Biochemist: The target is FlgA from Lichenihabitantaceae, a protein involved in forming the P-ring of the flagellar basal body, and the binder is a nanobody.

The target sequence, possibly a single domain, is: MLIASGPSCEFARAGQTIPVASVTIYPGDIIRDGMLTERELPDNFAGMSVTVLDRTALIGKTVRRTLLPGLPISINAVGEPKIITVGSQVRVTYVEGGLTISTYASALQAGAVGDTIAVRNPESGLTISGIIAKDGSILIGNS

The starting nanobody is: EVQLVESGGGVVQPGGSLRLSCVASRILFQLHNMAWYRQTPGNQRDWLATIDSGGEIFYADSVKGRFTVSRDNAKNTVYLQMNSLRPEDTALYYCRDQNGDYWGQGTLVTVSS

Folding the sequences together gives this model.
Amino acid sequence: MLIASGPSCEFARAGQTIPVASVTIYPGDIIRDGMLTERELPDNFAGMSVTVLDRTALIGKTVRRTLLPGLPISINAVGEPKIITVGSQVRVTYVEGGLTISTYASALQAGAVGDTIAVRNPESGLTISGIIAKDGSILIGNS
Amino acid sequence: EVQLVESGGGVVQPGGSLRLSCVASRILFQLHNMAWYRQTPGNQRDWLATIDSGGEIFYADSVKGRFTVSRDNAKNTVYLQMNSLRPEDTALYYCRDQNGDYWGQGTLVTVSS
């Protein structure tokens, strides 16, 4: 009984499918679903480790340098939109032992959700660091 | 409804300067990335410059060194200072809110002798 030592796979090997821009996207723009399409790249593409591979990781991100149609998108070419500006008043939330305390401070740095930035209490002059939350507040005391 | 209103366009001779303004209403302006584009008849809008909500600035190569973008968050205004103007800078200039994908009506800049 013959085991076919088979015909080799006649199909080209499928490469990695990645998101690419379908139109030129300029710095500061927010990536929207309609701006992306997909492209197949070879398995051994040299830039894979710095290339964004997941479409959902791009949508809603800000562009930091021009994205040309059809090219792999570097992880360094996109970032989170900044939601805090220098000098803006931000709500600071401190959580400890089930107690939540909120106050206001002035941002010393701009930043995006997930960034750690310094803020200053205008009354005391104390500087503290916290993480920017999605609602624009600063979270302190995460443990 | 969001409004972006450009002003400051006009007629200027080659080598001259103009300062464009764009006043935004009904957006959280301090949180938005603001951009300038221009358009000549029969062409798509060309990106010129962006100033992000954190004040970081990006320029197209065609205008780098001649144009300067700035913002005043207290006045909800973004500016485009245009120096060393050339006839090829003649266009309709648009302000854009990149976060909300809103456009102004445009202001016309004509550079001619």
């Amino acid at each position: 009984m013959l085991i076919a030592s088979g015909p080799s796979c006649e199909f080209a090997r499928a490469g990695q499918t990645i998101p690419v821009a379908s139109v030129t996207i300029y710095p500061g723009d927010i990536i929207r679903d309609g701006m992306l399409t997909e492209r197949e790249l070879p398995d051994n593409f040299a830039g894979m480790s710095v290339t964004v591979l997941d479409r959902t990781a791009l949508i809603g991100k800000t562009v930091r340098r021009t994205l040309l149609p059809g090219l792999p998108i570097s992880i360094n070419a996109v970032g989170e939109p900044k939601i805090i500006t220098v000098g803006s008043q931000v709500r600071v939330t401190y959580v400890e032992g089930g107690l939540t305390i909120s106050t206001y401070a002035s941002a010393l740095q701009a930043g995006a959700v997930g960034d750690t930035i310094a803020v200053r209490n205008p009354e005391s002059g104390l500087t503290i660091s916290g993480i920017i939350a999605k609602d624009g507040s600063i979270l302190i005391g995460n443990s | 409804e969001v409004q972006l209103v450009e002003s400051g366009g006009g007629v200027v001779q080659p080598g001259g300067s103009l300062r464009l303004s764009c006043v935004a209403s009904r957006i959280l302006f301090q949180l938005h990335n603001m951009a300038w584009y221009r358009q000549t008849p029969g062409n798509q809008r060309d990106w010129l410059a962006t100033i992000d909500s954190g004040g970081e600035i990006f320029y197209a190569d065609s205008v780098k060194g001649r144009f300067t973008v700035s913002r005043d968050n207290a006045k909800n205004t973004v500016y485009l200072q245009m120096n060393s103007l050339r006839p090829e800078d003649t266009a309709l200039y648009y302000c854009r809110d990149q976060n909300g994908d809103y456009w102004g009506q445009g202001t016309l800049v004509t550079v001619s002798s």

Where is the site?

Structural biologist: On FlgA it includes Gly28, Asp29, Ile30, Thr62 and Val63 in strands, with Tyr26, Pro27, Arg32, Arg64, Lys82 and Ile83 in loops. The nanobody uses its CDRs and framework Trp47, numbered sequentially rather than by an antibody scheme. Every structure and outcome here is computed, with no experimental confirmation. Each trial makes a swap in the template, the best design so far, and is compared with it.

Biochemist: What does G100W do in CDR3?

Structural biologist: It is predicted to be deleterious. Gly100 only grazes target Arg32, and tryptophan finds no stable partner, while the binder's Gln98 loses its packing on target Asp29. The bulk may disturb the loop.

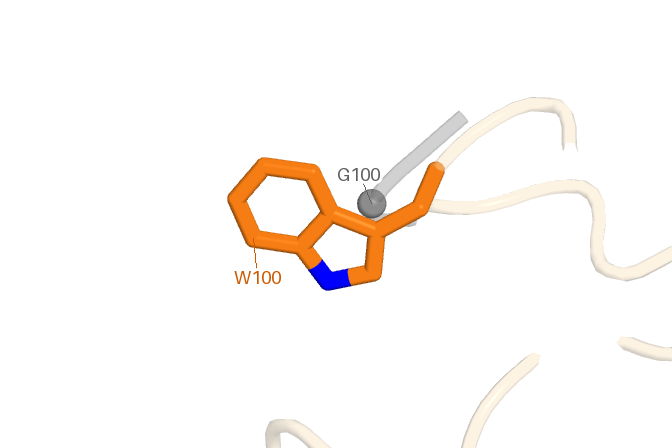
G100W is shown with the old side chain gray and the new orange; target residues, blue elsewhere, are too distant to draw. Only one of the repeated predictions is pictured each time, with dashes for its possible hydrogen bonds; some don't hold up in repeat predictions, and the text doesn't count them.

Biochemist: And E56G, in CDR2?

Structural biologist: The calculation strongly disfavors it. Glu56 forms salt bridges with target Arg64 and Lys82, whereas the glycine variant has no reliable pose. That positive patch probably needs the carboxylate.

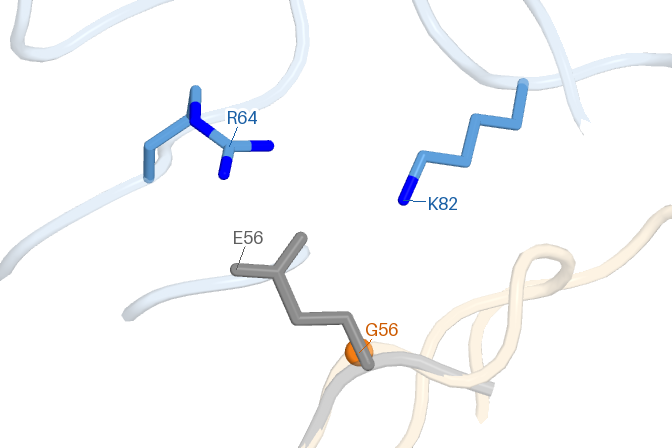
E56G is laid onto the template's pose beside target Arg64 and Lys82.

Biochemist: What about R96K, in CDR3?

Structural biologist: It is predicted to be beneficial and becomes the template. Like arginine, lysine pairs with target Asp29 while sitting near the like charge of target Arg32. The binder's Thr50 gains packing on target Gly28, its Asn33 and Gln98 lose theirs, and Gln98 drops its hydrogen bond to the target's Pro27 backbone. These shifts don't clearly explain the gain.

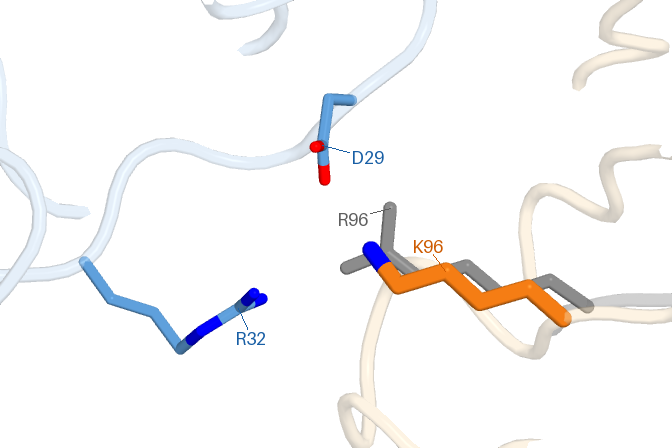
R96K is shown with target Asp29 and Arg32.

Biochemist: How does N33Y fare in CDR1?

Structural biologist: By the model, it is far less likely to bind. Asn33 hydrogen-bonds to the backbone of target Gly28, and with tyrosine the nanobody cannot be placed confidently. The ring is probably too large so near the target's main chain.

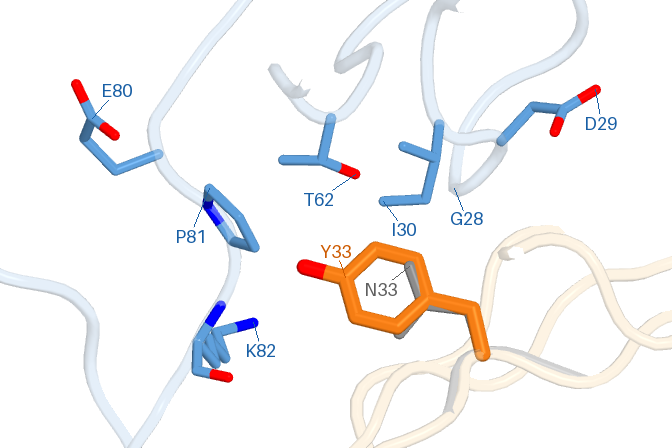
N33Y is overlaid on the template's pose near target Gly28, Asp29 and Thr62.

Biochemist: And S53R, in CDR2?

Structural biologist: That is predicted to be harmful. Ser53 hydrogen-bonds to the backbone of target Lys82; arginine instead rests against target Pro81 and Ile83. The binder's Asp52 and Glu56 also lose their salt bridges to Lys82. The new packing apparently cannot replace the polar contacts.

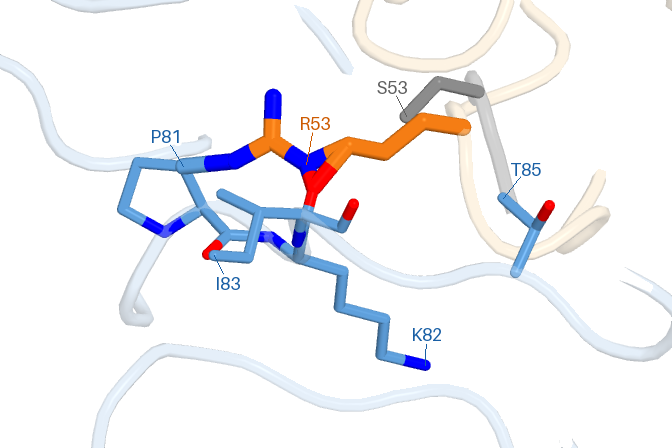
S53R appears with target Pro81, Lys82 and Ile83.

Biochemist: What happens with K96E?

Structural biologist: It is predicted to destabilize the complex severely. Lys96 pairs with target Asp29, and glutamate leaves no trustworthy pose. Although an acid might suit target Arg32, repulsion from Asp29 likely dominates.

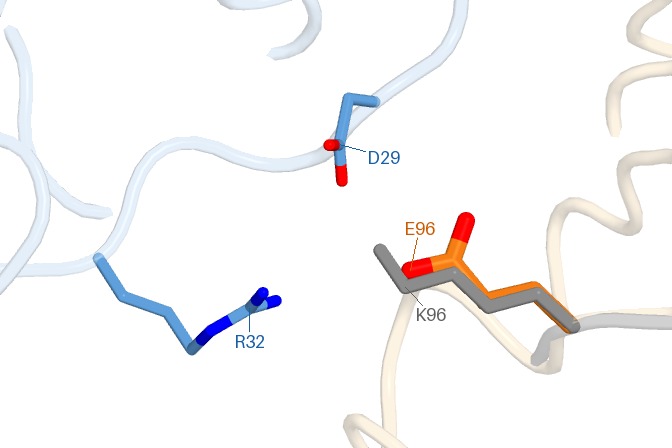
K96E is placed on the template's pose beside target Asp29 and Arg32.

Biochemist: What about S53D?

Structural biologist: It is strongly disfavored by the calculation, and its placement is uncertain. Serine's hydroxyl can donate a hydrogen bond to the target's Lys82 backbone, which a carboxylate cannot. Given the arginine result too, a small neutral donor seems to fit best.

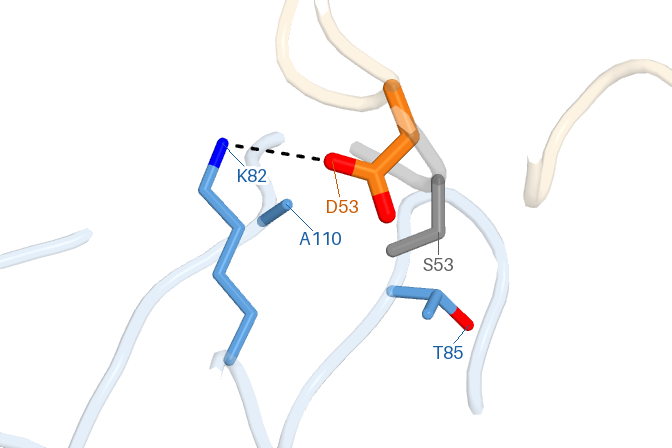
S53D is shown with target Lys82, Thr85 and Ala110.

Biochemist: And D52E, next door?

Structural biologist: It is predicted to be neutral, so the template stays. Asp52 lies against target Lys82 and forms a salt bridge with it; glutamate merely brushes target Gly28, Thr62 and Val63. The binder's Glu56 loses its Lys82 bridge too, so pairing with that lysine appears dispensable here.

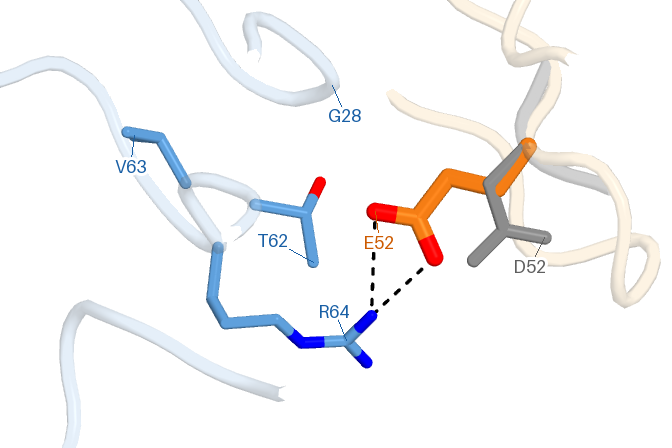
D52E is shown with the old binder laid onto the new pose, near target Gly28, Thr62, Val63 and Arg64.

Biochemist: What does T50Y do in CDR2?

Structural biologist: The swap is predicted to be highly deleterious. Thr50 hydrogen-bonds to the backbone of target Pro27 and sits against Gly28. Tyrosine yields no dependable pose, suggesting there is little spare room.

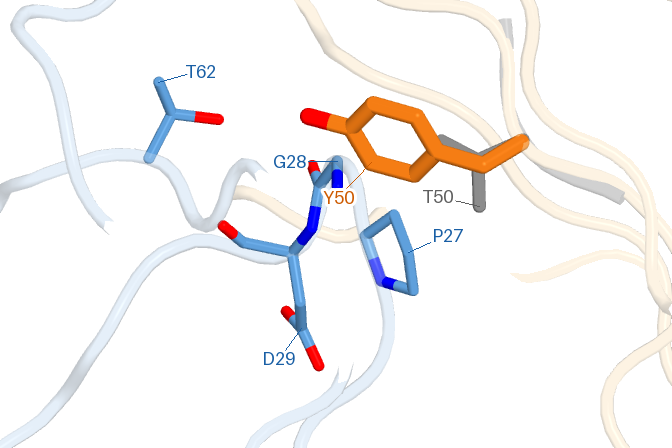
T50Y is overlaid on the template's pose by target Pro27 and Gly28.

Biochemist: And F58W, also in CDR2?

Structural biologist: It is predicted to stabilize the complex, and joins R96K in the template. Tryptophan keeps phenylalanine's packing against target Pro27 and Gly28 and adds a hydrogen bond to the backbone of target Arg64. The indole NH, which phenylalanine lacks, plausibly accounts for the gain.

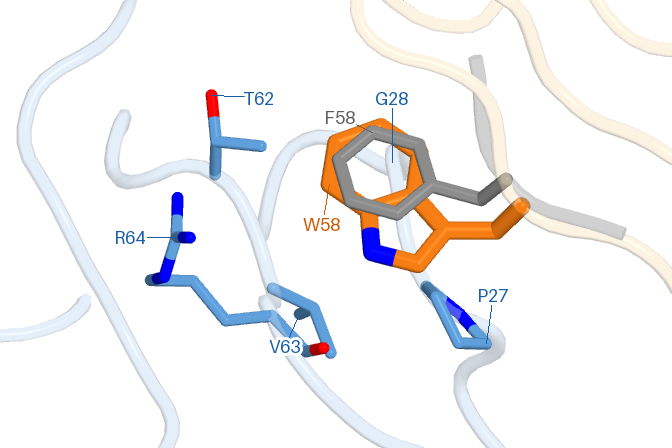
F58W is shown with target Pro27, Gly28 and Arg64.

Biochemist: How about L31I, in CDR1?

Structural biologist: It is predicted to be harmless but no advance, so leucine stays. Either hydrophobic side chain leans on target Ile83. The binder's Asn33 gains contacts with target Gly28 and Thr62, and its Thr50 shifts its packing from Gly28 to Pro27. Meanwhile binder Trp58 leaves Gly28, and binder Glu56 releases target Lys82. These changes seem to balance.

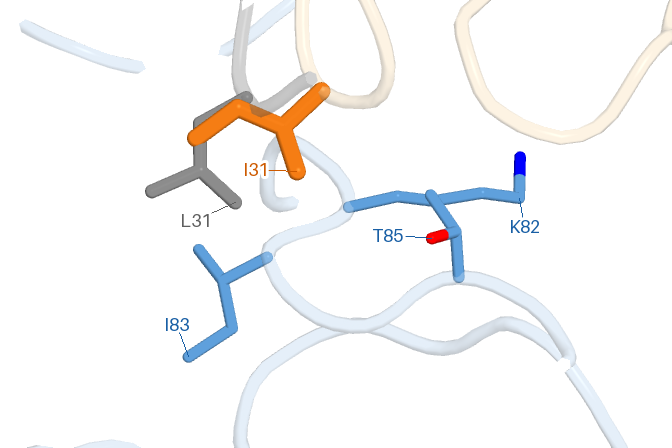
L31I appears with target Lys82, Ile83 and Thr85.

Biochemist: What does K96E do with Trp58 in place?

Structural biologist: Again it is predicted to be very harmful. No credible pose emerges without lysine's salt bridge to target Asp29, so Trp58 apparently cannot offset the charge reversal.

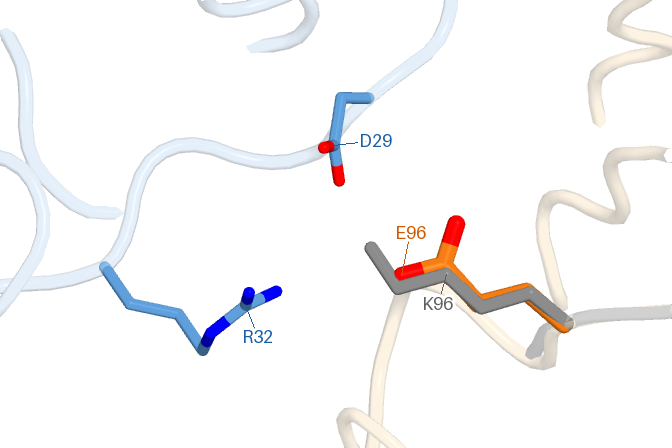
K96E is laid onto the updated template's pose by target Asp29 and Arg32.

Biochemist: And Q98R, in CDR3?

Structural biologist: The calculation disfavors it heavily. Gln98 packs against target Asp29, and its backbone hydrogen-bonds to target Arg32. Arginine keeps the packing and forms a salt bridge with Asp29, but loses that hydrogen bond. The binder's Lys96 moves away from Asp29 and Arg32, and its Asn99 leaves target Ile30. Binder Thr50 and Trp58 gain packing on target Pro27 and Arg64 respectively, yet arginine seems to take over Lys96's partner at the loop's expense.

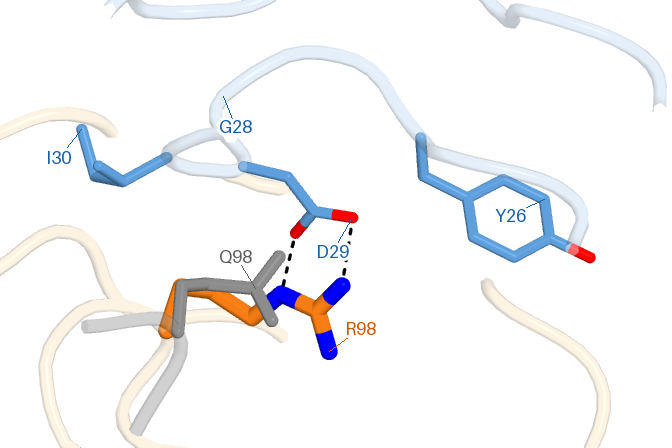
Q98R is shown with target Gly28, Asp29 and Ile30.

Biochemist: What about T50K?

Structural biologist: This variant is much less likely to bind, by the model. Threonine fits against the target's Pro27 backbone and Gly28, while lysine leaves the pose unresolved. As with tyrosine, the side chain is probably too big.

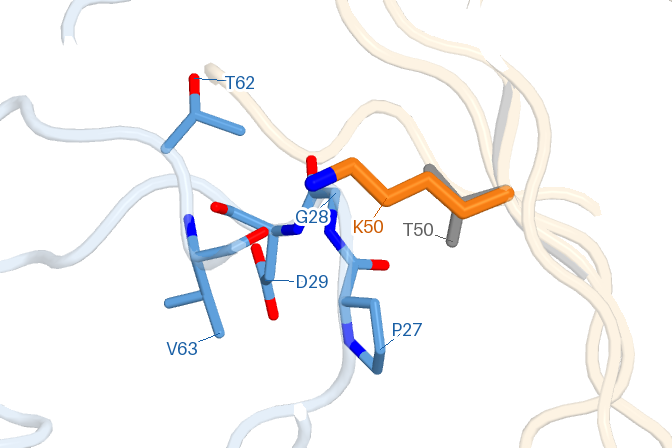
T50K is placed on the template's pose near target Pro27, Gly28 and Asp29.

Biochemist: And S53D on the current template?

Structural biologist: Once more it is predicted to destabilize the complex greatly, with no convincing pose. This supports the inference that serine's hydrogen bond to the target's Lys82 backbone matters.

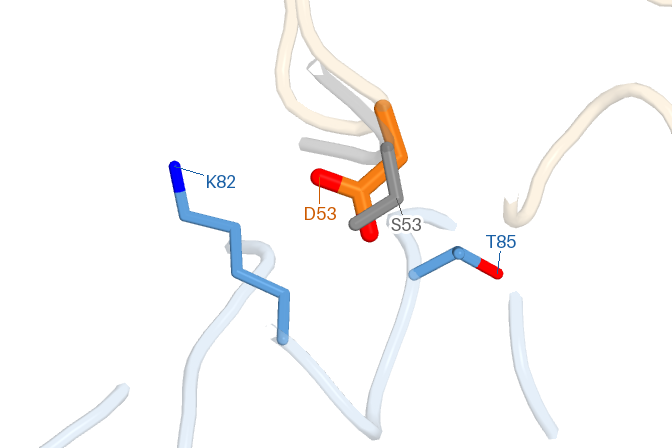
S53D appears with target Lys82 and Thr85.

Biochemist: How does G54K fare in CDR2?

Structural biologist: It is predicted to be strongly deleterious. Gly54 skims target Lys82 and Ala110. Lysine presses against Lys82, which loses its salt bridges to binder Asp52 and Glu56, although binder Trp58 gains packing on target Arg64. Since D52E tolerates losing those bridges, crowding, repulsion or lost glycine flexibility probably contributes.

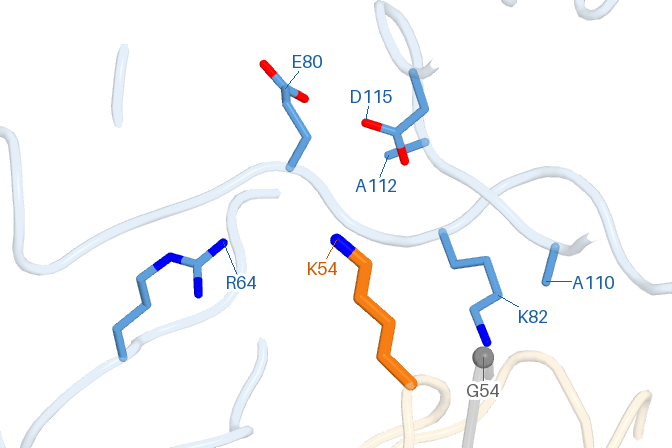
G54K is shown with target Arg64, Lys82 and Ala110.

Biochemist: And N99W, in CDR3?

Structural biologist: It is predicted to be severely harmful. Asn99 nestles against target Ile30, and the model cannot settle on a pose with tryptophan. A hydrophobic neighbor evidently need not mean room for a large ring.

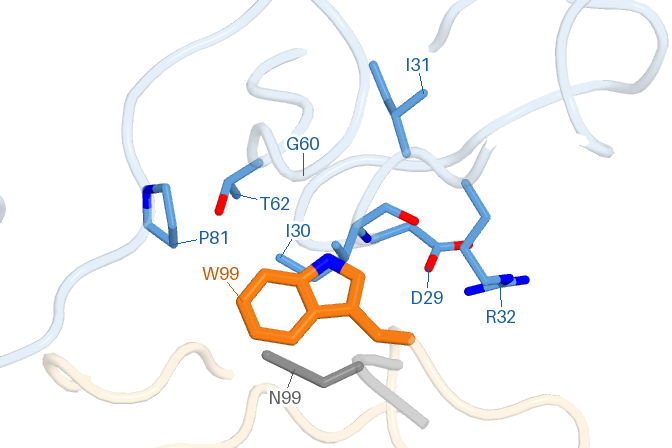
N99W is overlaid on the template's pose near target Ile30, Ile31 and Arg32.

Biochemist: What does Q98N do?

Structural biologist: It is favored by the calculation and enters the template. Asparagine preserves the packing on target Asp29 and the backbone hydrogen bond to target Arg32, and adds a hydrogen bond to the backbone of target Gly28. Being one methylene shorter probably positions the amide better.

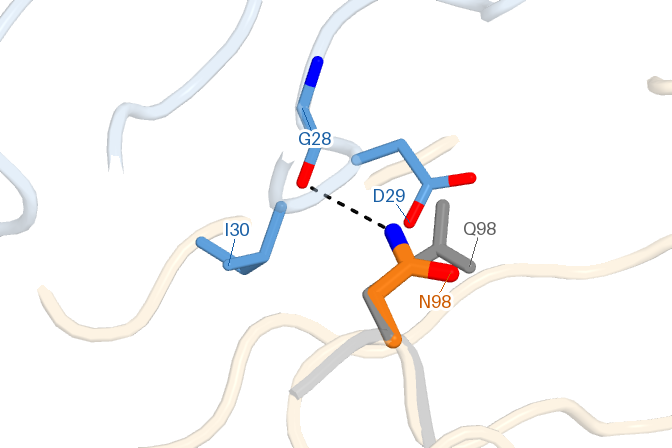
Q98N is shown with target Gly28, Asp29 and Ile30.

Biochemist: Which design is best overall?

Structural biologist: F58W/R96K/Q98N, which is far more likely to bind than the starting design, by the model. Its interface is confidently predicted and also includes a salt bridge from binder Asp101 to target Arg32.

Its sequence is: EVQLVESGGGVVQPGGSLRLSCVASRILFQLHNMAWYRQTPGNQRDWLATIDSGGEIWYADSVKGRFTVSRDNAKNTVYLQMNSLRPEDTALYYCKDNNGDYWGQGTLVTVSS

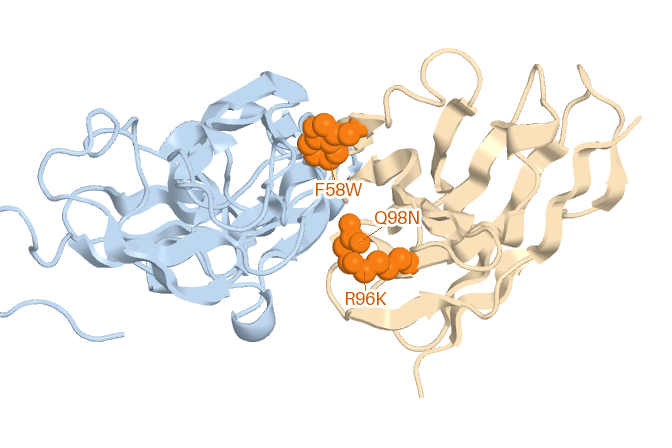
The final complex has the target pale blue, the binder pale orange and the changed side chains as orange spheres.

Biochemist: So what does this target want from a binder?

Structural biologist: The predictions favor compact polar side chains that reach its exposed backbone: binder Asn33 and Asn98 at target Gly28, Thr50 at Pro27, and Ser53 at Lys82. They also favor matched charges, with binder Lys96 facing target Asp29 and binder Glu56 facing the Arg64 and Lys82 patch.

Tryptophan suits binder position 58, covering target Pro27 and Gly28 while hydrogen-bonding to the Arg64 backbone. Framework Trp47 rests on target Tyr26 and Pro27, though no trial tests it. Binder position 31 accepts leucine or isoleucine against target Ile83, and position 52 accepts either acid.

On the binder, the predictions argue against bulk at 33, 50, 99 and 100, either charge at 53, lysine at 54, glycine at 56, an acid at 96 and arginine at 98.